A glutamine on a helix of the target, the RNA-binding protein Hfq from Alphaproteobacteria, hydrogen-bonds to the backbone of three residues in the starting design, a 94-residue minibinder. Nearby, a binder strand pairs with an Hfq strand.

Target: MDSHNVQDVFLSHLHTKRTPVTVFLMNGIRLLGTIDSFDKFSLVLRRDRHSQIVYKHTISTIVPLTVVQLFERQGSPQQGRTLSLRS

Starting binder: QSALEILKKTFGENLEEFVEAHKEGKAFGFGPGFVMPPPLSEKEVLLILTAQQLIHRKLSPEEQAKIYEELSKIYKESKEKFLEKVKELVKELQ

All structures and outcomes here are computed predictions, untested by experiment. Each round mutates the parent sequence, the best binder so far. Mutated residues always belong to the binder, and the partners they contact belong to Hfq.

## Round 1

Problem: Thr10 rests on target Asn27, Glu17 meets Phe24 and forms a salt bridge with Arg30, and Ala27 and Gln64 graze Hfq. What follows from p.Thr10Ile, p.Glu17Asp, p.Ala27Ser and p.Gln64Ile?

Solution: The variant scores far below the parent sequence. It cannot be placed reliably on Hfq, so contacts offer no explanation.

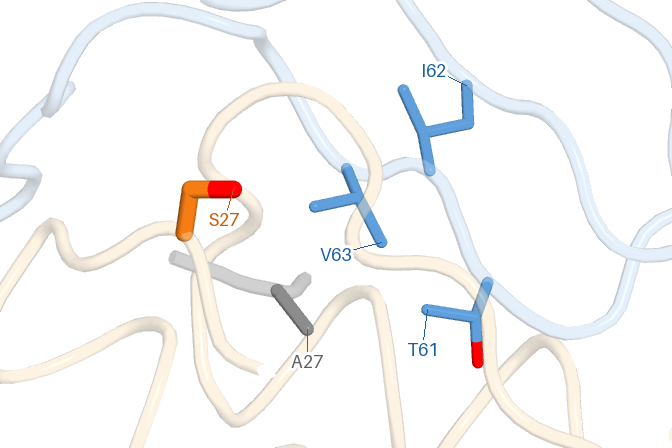
Mutation p.Ala27Ser overlaid on the parent pose near Thr61, Ile62 and Val63, with the old side chain gray, the new orange and target residues blue. Throughout, dashed lines are the polar contacts of just the one model drawn; only those that persist from model to model count as bonds in the text.

## Round 2

Problem: Val35 lies against target Val6, Gln7, Phe10 and Leu70, Glu17 pairs with Arg30, and Lys26 and Ala27 brush Val63. How do p.Glu17Phe, p.Lys26Asp, p.Ala27Gln and p.Val35Leu fare?

Solution: Together they are predicted to be very harmful. No dependable pose emerges, leaving the removed salt bridge as only one possible cause.

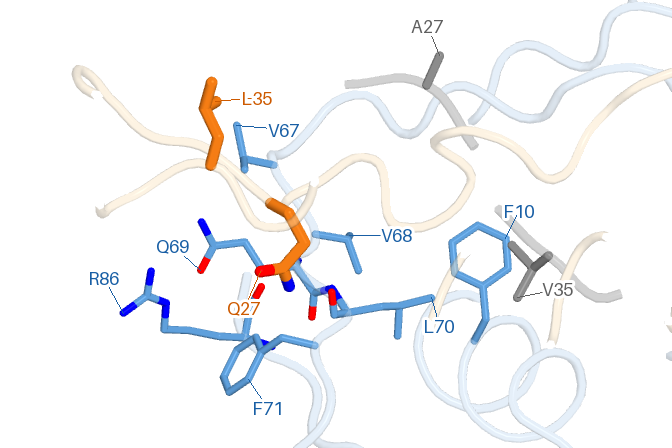
Mutations p.Val35Leu and p.Ala27Gln overlaid on the parent pose, near target Phe10 and Leu70.

## Round 3

Problem: Phe28 nestles among target Phe10, Pro64, Val68 and Leu70, while Glu17 touches Phe24 and Arg30. What do p.Glu17Asp and p.Phe28Trp do?

Solution: They are predicted to be harmless, though neither is adopted. Trp28 keeps the same partners, suggesting room for a larger ring. The shorter Asp17 leaves Phe24 but retains the salt bridge.

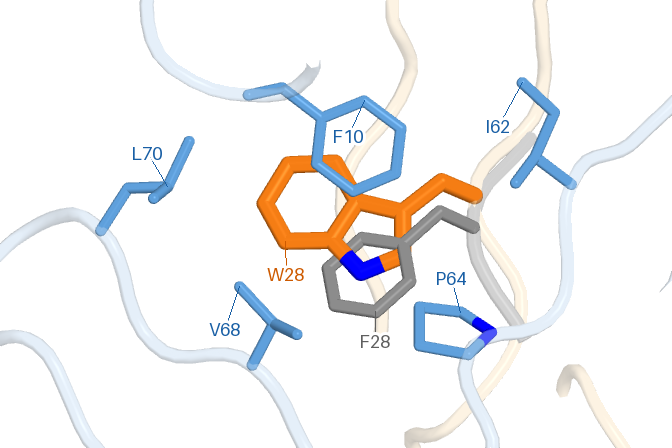
Mutation p.Phe28Trp among target Phe10, Pro64, Val68 and Leu70.

## Round 4

Problem: Phe30 contacts target Phe10, Leu11, Ile59 and Ile62, Phe34 bonds through its backbone to Gln7, Gln52 hydrogen-bonds to Ser60, and Lys26 is peripheral. Where does a variant with p.Lys26Met, p.Phe30His, p.Phe34His and p.Gln52Leu rank?

Solution: It ranks far lower, and its placement is uncertain. Histidine may be too polar for the patch around Phe30, and leucine cannot make glutamine's side-chain hydrogen bonds.

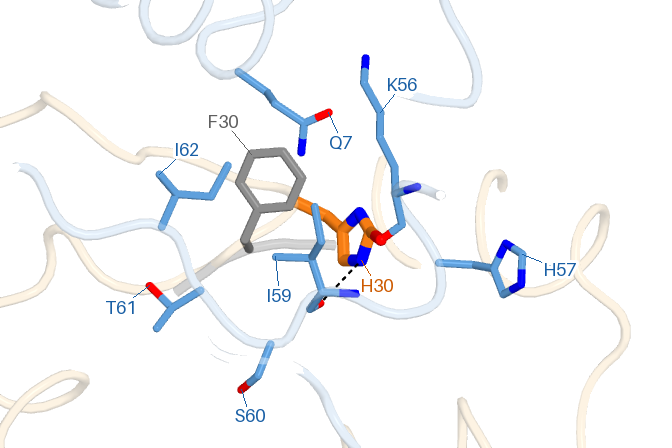
Mutation p.Phe30His beside target Gln7, Ile59 and Ile62.

## Round 5

Problem: Loop residue Lys26 skims target Ile62, Val63 and Pro64, and strand residue Gly29 skims Ser60 and Thr61. What is the effect of p.Lys26Arg with p.Gly29Phe?

Solution: This design scores far above the parent sequence and replaces it. Both new residues still touch Hfq only lightly, and binder Glu17 leaves Phe24, so contacts do not explain the gain. Replacing a flexible glycine may steady the strand.

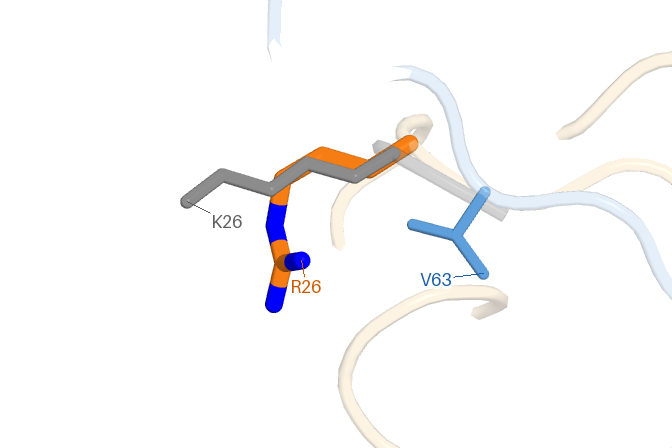
Mutation p.Lys26Arg near target Val63.

## Round 6

Problem: His22 hydrogen-bonds to target Thr61, Thr10 meets Asn27, and Arg26 and Glu77 make glancing contact. What comes of p.Thr10Val, p.His22Leu, p.Arg26Leu and p.Glu77Lys?

Solution: Binding is predicted to be much weaker. Leu22 and Leu26 both lean on Thr61, but the hydrogen bond is gone, the binder shifts, and its Phe28 loses backbone pairing with Ile62. The added packing apparently cannot compensate.

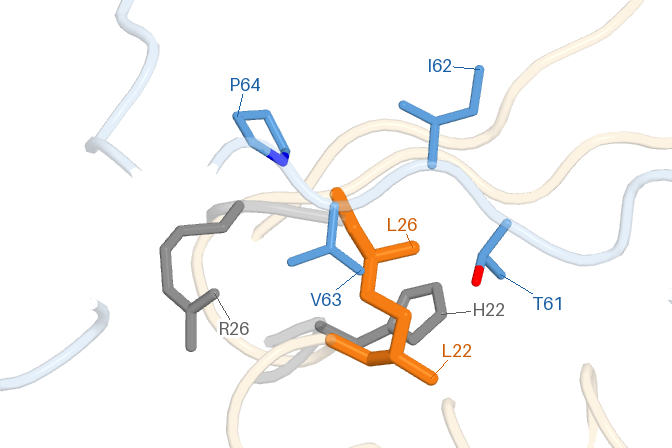
Mutations p.Arg26Leu and p.His22Leu near target Thr61 and Val63, with the parent overlaid on the new pose.

## Round 7

Problem: Phe11 covers target Gly28, Gly33 bonds to Gln7, Gln53 bonds to the Met26 backbone, and Lys79 grazes Arg81. How does the design respond to p.Phe11Leu, p.Gly33Asn, p.Gln53Phe and p.Lys79Trp?

Solution: It ranks lower. Leu11, Asn33 and Phe53 retain only faint contact, and Trp79 has nothing lasting. Reduced packing and two missing hydrogen bonds plausibly share the blame.

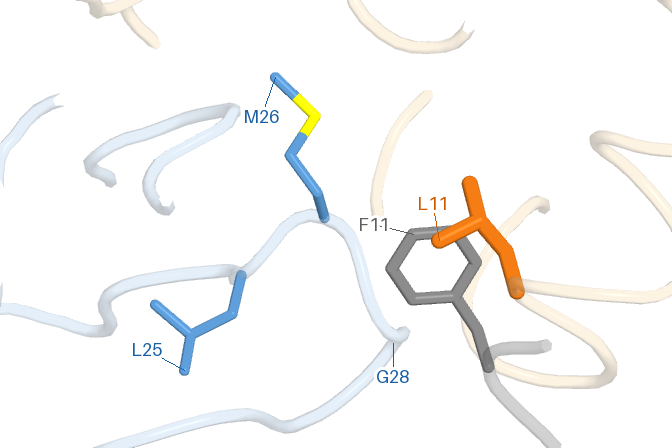
Mutation p.Phe11Leu beside target Leu25, Met26 and Gly28.

## Round 8

Problem: Glu17 pairs with target Arg30, Phe28 occupies the patch around Pro64, Gly33 bonds to Gln7, and Lys76 brushes His4 and Arg81. What happens with p.Glu17Gln, p.Phe28Arg, p.Gly33Arg and p.Lys76Phe?

Solution: The set scores far below the parent sequence. Arg33 reaches His4 and Phe76 reaches Met1 and Val6, but the salt bridge disappears and Arg28 packs against Phe10 alone. A charge probably suits that hydrophobic patch poorly.

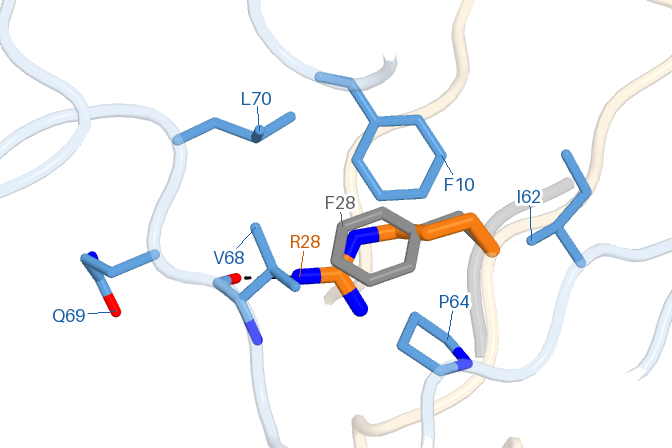
Mutation p.Phe28Arg among target Phe10, Pro64, Val68 and Leu70.

## Round 9

Problem: The Gly31 backbone bonds to target Gln7, and Ser78 lightly touches Arg81. Are p.Gly31Arg and p.Ser78Lys helpful, harmless or harmful?

Solution: The pair is predicted to be very harmful. Lys78 has no stable partner, yet Arg31 keeps the Gln7 bond, meets Met26 and bonds to the His57 and Ile59 backbones. These added contacts leave the drop unexplained, though a side chain might strain the strand's end.

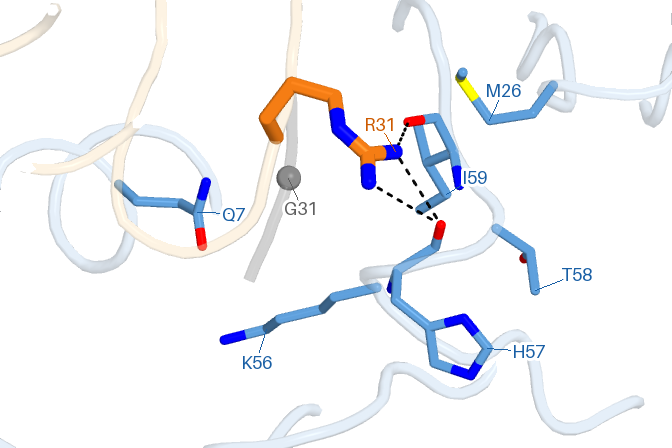
Mutation p.Gly31Arg with target Gln7, Met26, His57 and Ile59.

## Round 10

Problem: Helix residue Phe18 rests on target Thr61, and loop residue Pro37 on Leu70. What changes with p.Phe18His and p.Pro37Glu?

Solution: The ranking hardly moves, and the parent sequence stays. His18 touches Phe24 and hydrogen-bonds to Thr61, while Glu37 trades Leu70 for packing and a backbone bond at Phe71. The new polar contacts may offset the loss of hydrophobic character.

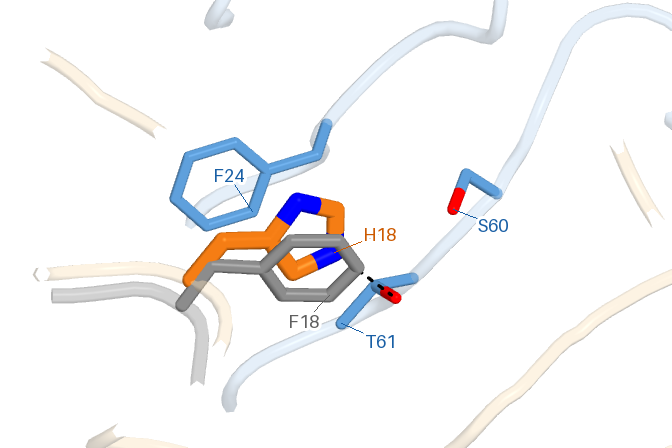
Mutation p.Phe18His beside target Phe24, Ser60 and Thr61.

## Round 11

Problem: Pro32 sits against target Lys56 and His57, while Arg26 skims Val63. What results from p.Arg26Phe and p.Pro32Arg?

Solution: The variant is predicted to bind much more weakly. The binder moves, Arg32 merely brushes Lys40 and Phe41, and binder Phe28 loses Pro64, Val68 and its bond to Ile62. Proline's rigidity may help hold the turn between the binder's strands.

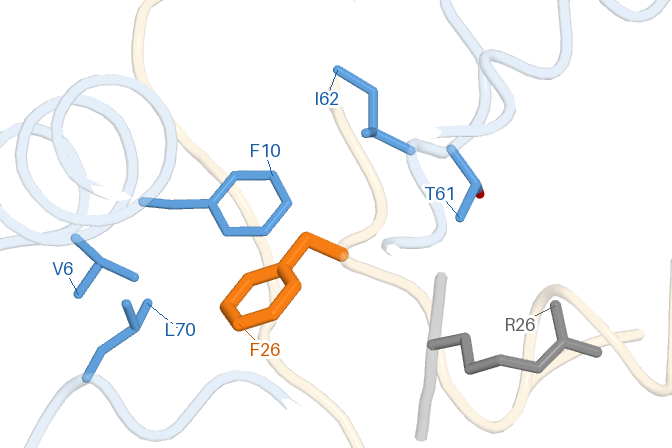
Mutation p.Arg26Phe near target Thr61 and Ile62, with the parent overlaid on the new pose.

## Round 12

Problem: Gly31 bonds to target Gln7, and Lys76 grazes His4 and Arg81. How do p.Gly31Asn and p.Lys76Glu score?

Solution: They score below the parent sequence. Asn31 adds a bond to the Ile59 backbone, but binder Gly33 releases Gln7 and Glu76 has no lasting contact. As with arginine, the turn may prefer glycine at position 31, although neither round isolates it.

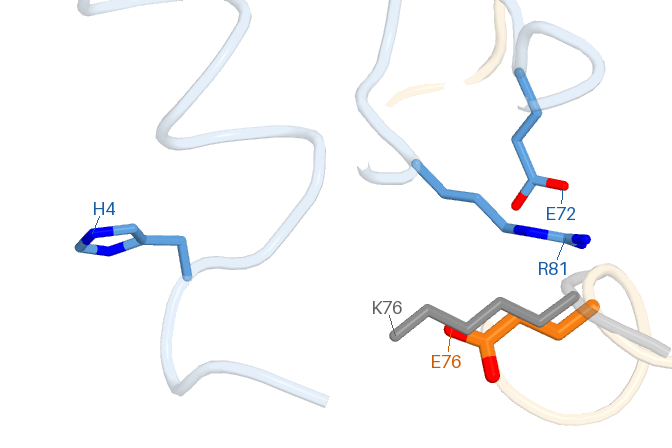
Mutation p.Lys76Glu near target His4, Glu72 and Arg81.

## Round 13

Problem: Gln52 touches target Met26 and bonds to both the side chain and backbone of Ser60. Phe29 and Lys79 graze Hfq, and Ala65 has no regular partner. What do p.Phe29Gly, p.Gln52Arg, p.Ala65Glu and p.Lys79Leu bring?

Solution: The design ranks far lower. In a shifted pose, Arg52 bonds to the Ile59 and Ser60 backbones but loses Met26 and the Ser60 side chain. Both this poorer fit and the restored glycine could contribute.

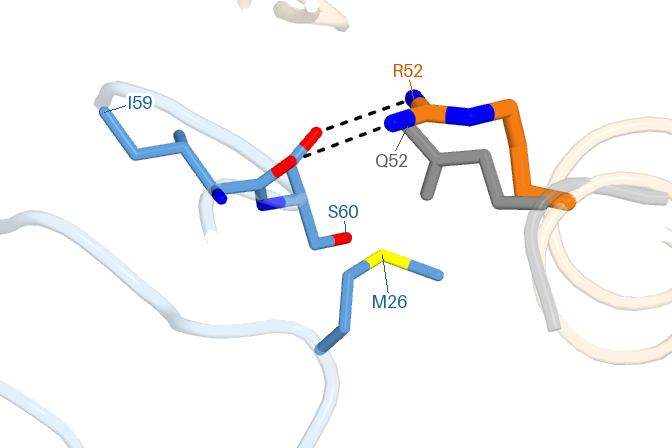
Mutation p.Gln52Arg beside target Met26, Ile59 and Ser60.

## Round 14

Problem: Val35 lies on target Val6, Gln7 and Phe10, and Gln64 brushes His57. How do p.Val35Ile and p.Gln64His compare?

Solution: They score about level with the parent sequence, which is retained. Both keep their partners, although binder Gly33 loses its Gln7 bond. Isoleucine, branched like valine, seems similarly suited to this strand.

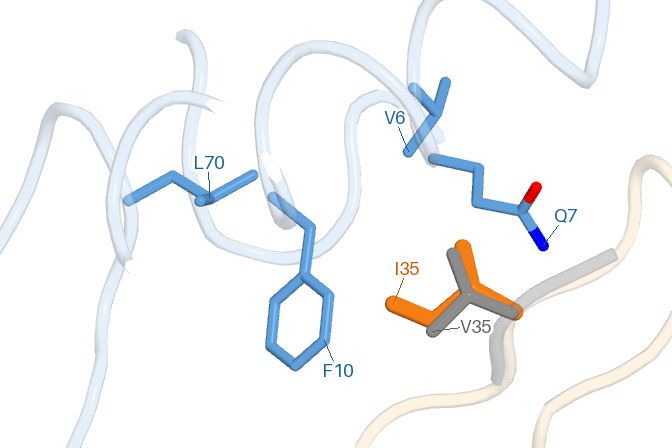
Mutation p.Val35Ile against target Val6, Gln7 and Phe10.

## Round 15

Problem: Glu17 pairs with target Arg30, Phe30 reaches Phe10 and Leu11, Pro32 meets Lys56 and His57, and Ile74 lacks a steady partner. What is predicted for p.Glu17Ile, p.Phe30Gln, p.Pro32Asp and p.Ile74Asp?

Solution: Much weaker binding is expected. Gln30 hydrogen-bonds to Gln7 but gives up Phe10, Leu11 and Lys56. The salt bridge and proline packing also vanish, so several losses probably add up.

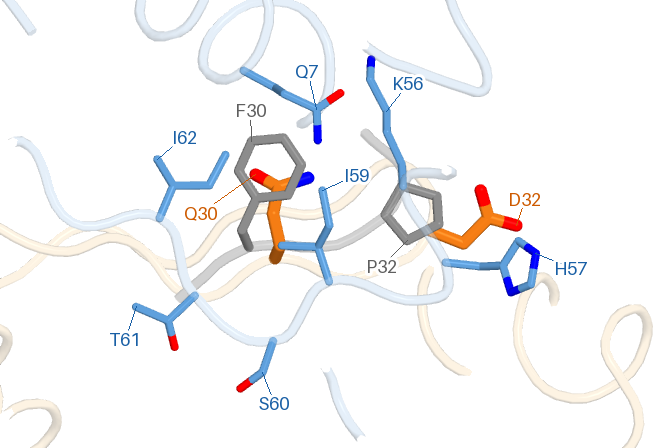
Mutations p.Phe30Gln and p.Pro32Asp near target Gln7, Lys56 and His57.

## Round 16

Problem: Ile6, Leu46 and Lys81 sit in helices and Pro38 in a loop, none in sustained contact with Hfq. What follows from p.Ile6Phe, p.Pro38Ser, p.Leu46Lys and p.Lys81Ala?

Solution: The variant ranks higher and becomes the parent sequence. The new residues also stay off the interface, but binder Glu17 now packs against Phe24 and Arg30. The benefit is presumably indirect and cannot be assigned to one mutation.

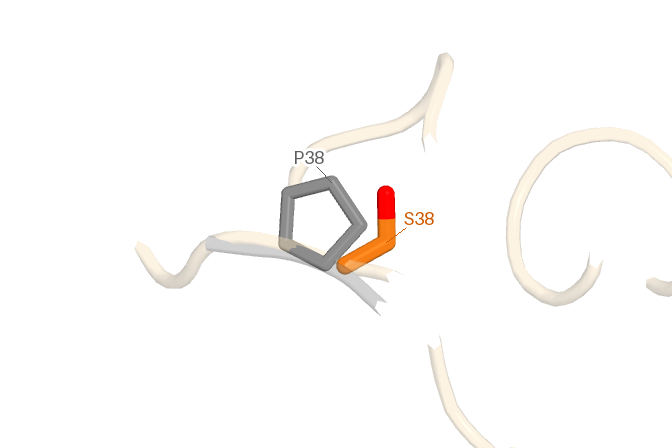
Mutation p.Pro38Ser, with no target residue close enough to show.

## Round 17

Problem: Phe11 covers target Gly28, Asn14 bonds to that residue's backbone and touches Phe24 and Arg30, Pro32 meets Lys56 and His57, and Gln53 bonds to Met26. How do p.Phe11Leu, p.Asn14His, p.Pro32Asn and p.Gln53Ser fare?

Solution: They score far below the parent sequence. The binder shifts, with Leu11 on Phe24, His14 on Arg30, and Asn32 and Ser53 scarcely engaged. Losing the hydrogen bonds to Met26 and Gly28 may loosen its hold on that target loop.

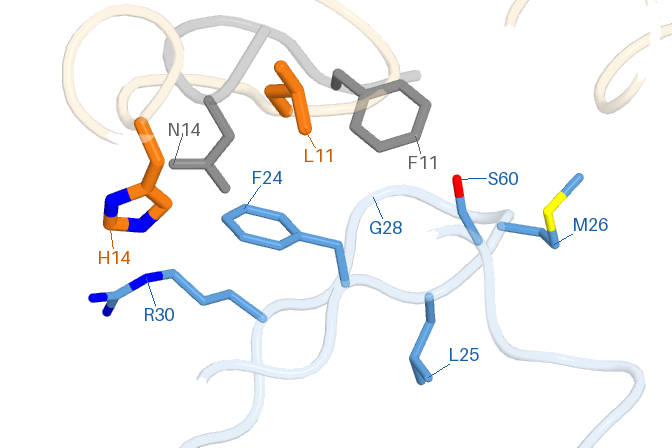
Mutations p.Asn14His and p.Phe11Leu near target Phe24, Gly28 and Arg30.

## What Hfq wants from a binder

The best design comes from round 16 and ranks far above the start, with a confidently predicted interface. It carries p.Ile6Phe, p.Lys26Arg, p.Gly29Phe, p.Pro38Ser, p.Leu46Lys and p.Lys81Ala.

Final binder: QSALEFLKKTFGENLEEFVEAHKEGRAFFFGPGFVMPSPLSEKEVKLILTAQQLIHRKLSPEEQAKIYEELSKIYKESKEAFLEKVKELVKELQ

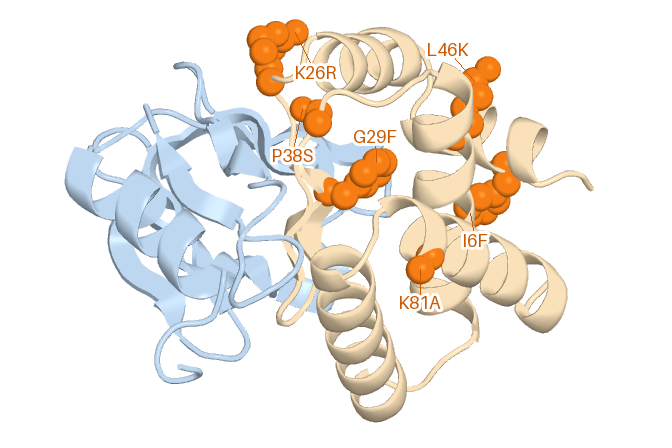
The final complex, with Hfq pale blue, the binder pale orange and mutated side chains as orange spheres.

The predictions favor a binder strand paired with target Ser60 and Ile62, carrying hydrophobic rings at positions 28 and 30 around target Phe10. Phenylalanine or tryptophan serves at 28, and valine or isoleucine at 35. The binder's Gly31, Pro32 and Gly33 turn presents its backbone to target Gln7.

From the binder's helices, the predictions favor an acid at 17 for target Arg30, rings at 11 and 18, and hydrogen-bonding side chains: Asn14 for Gly28, His22 for Thr61, Gln52 for Ser60 and Gln53 for Met26.

They disfavor arginine at binder position 28, polar residues at 30, and replacements in the turn, although each was tested only alongside other mutations. The modelled gains come from keeping the main contact residues and changing those beside or outside the interface.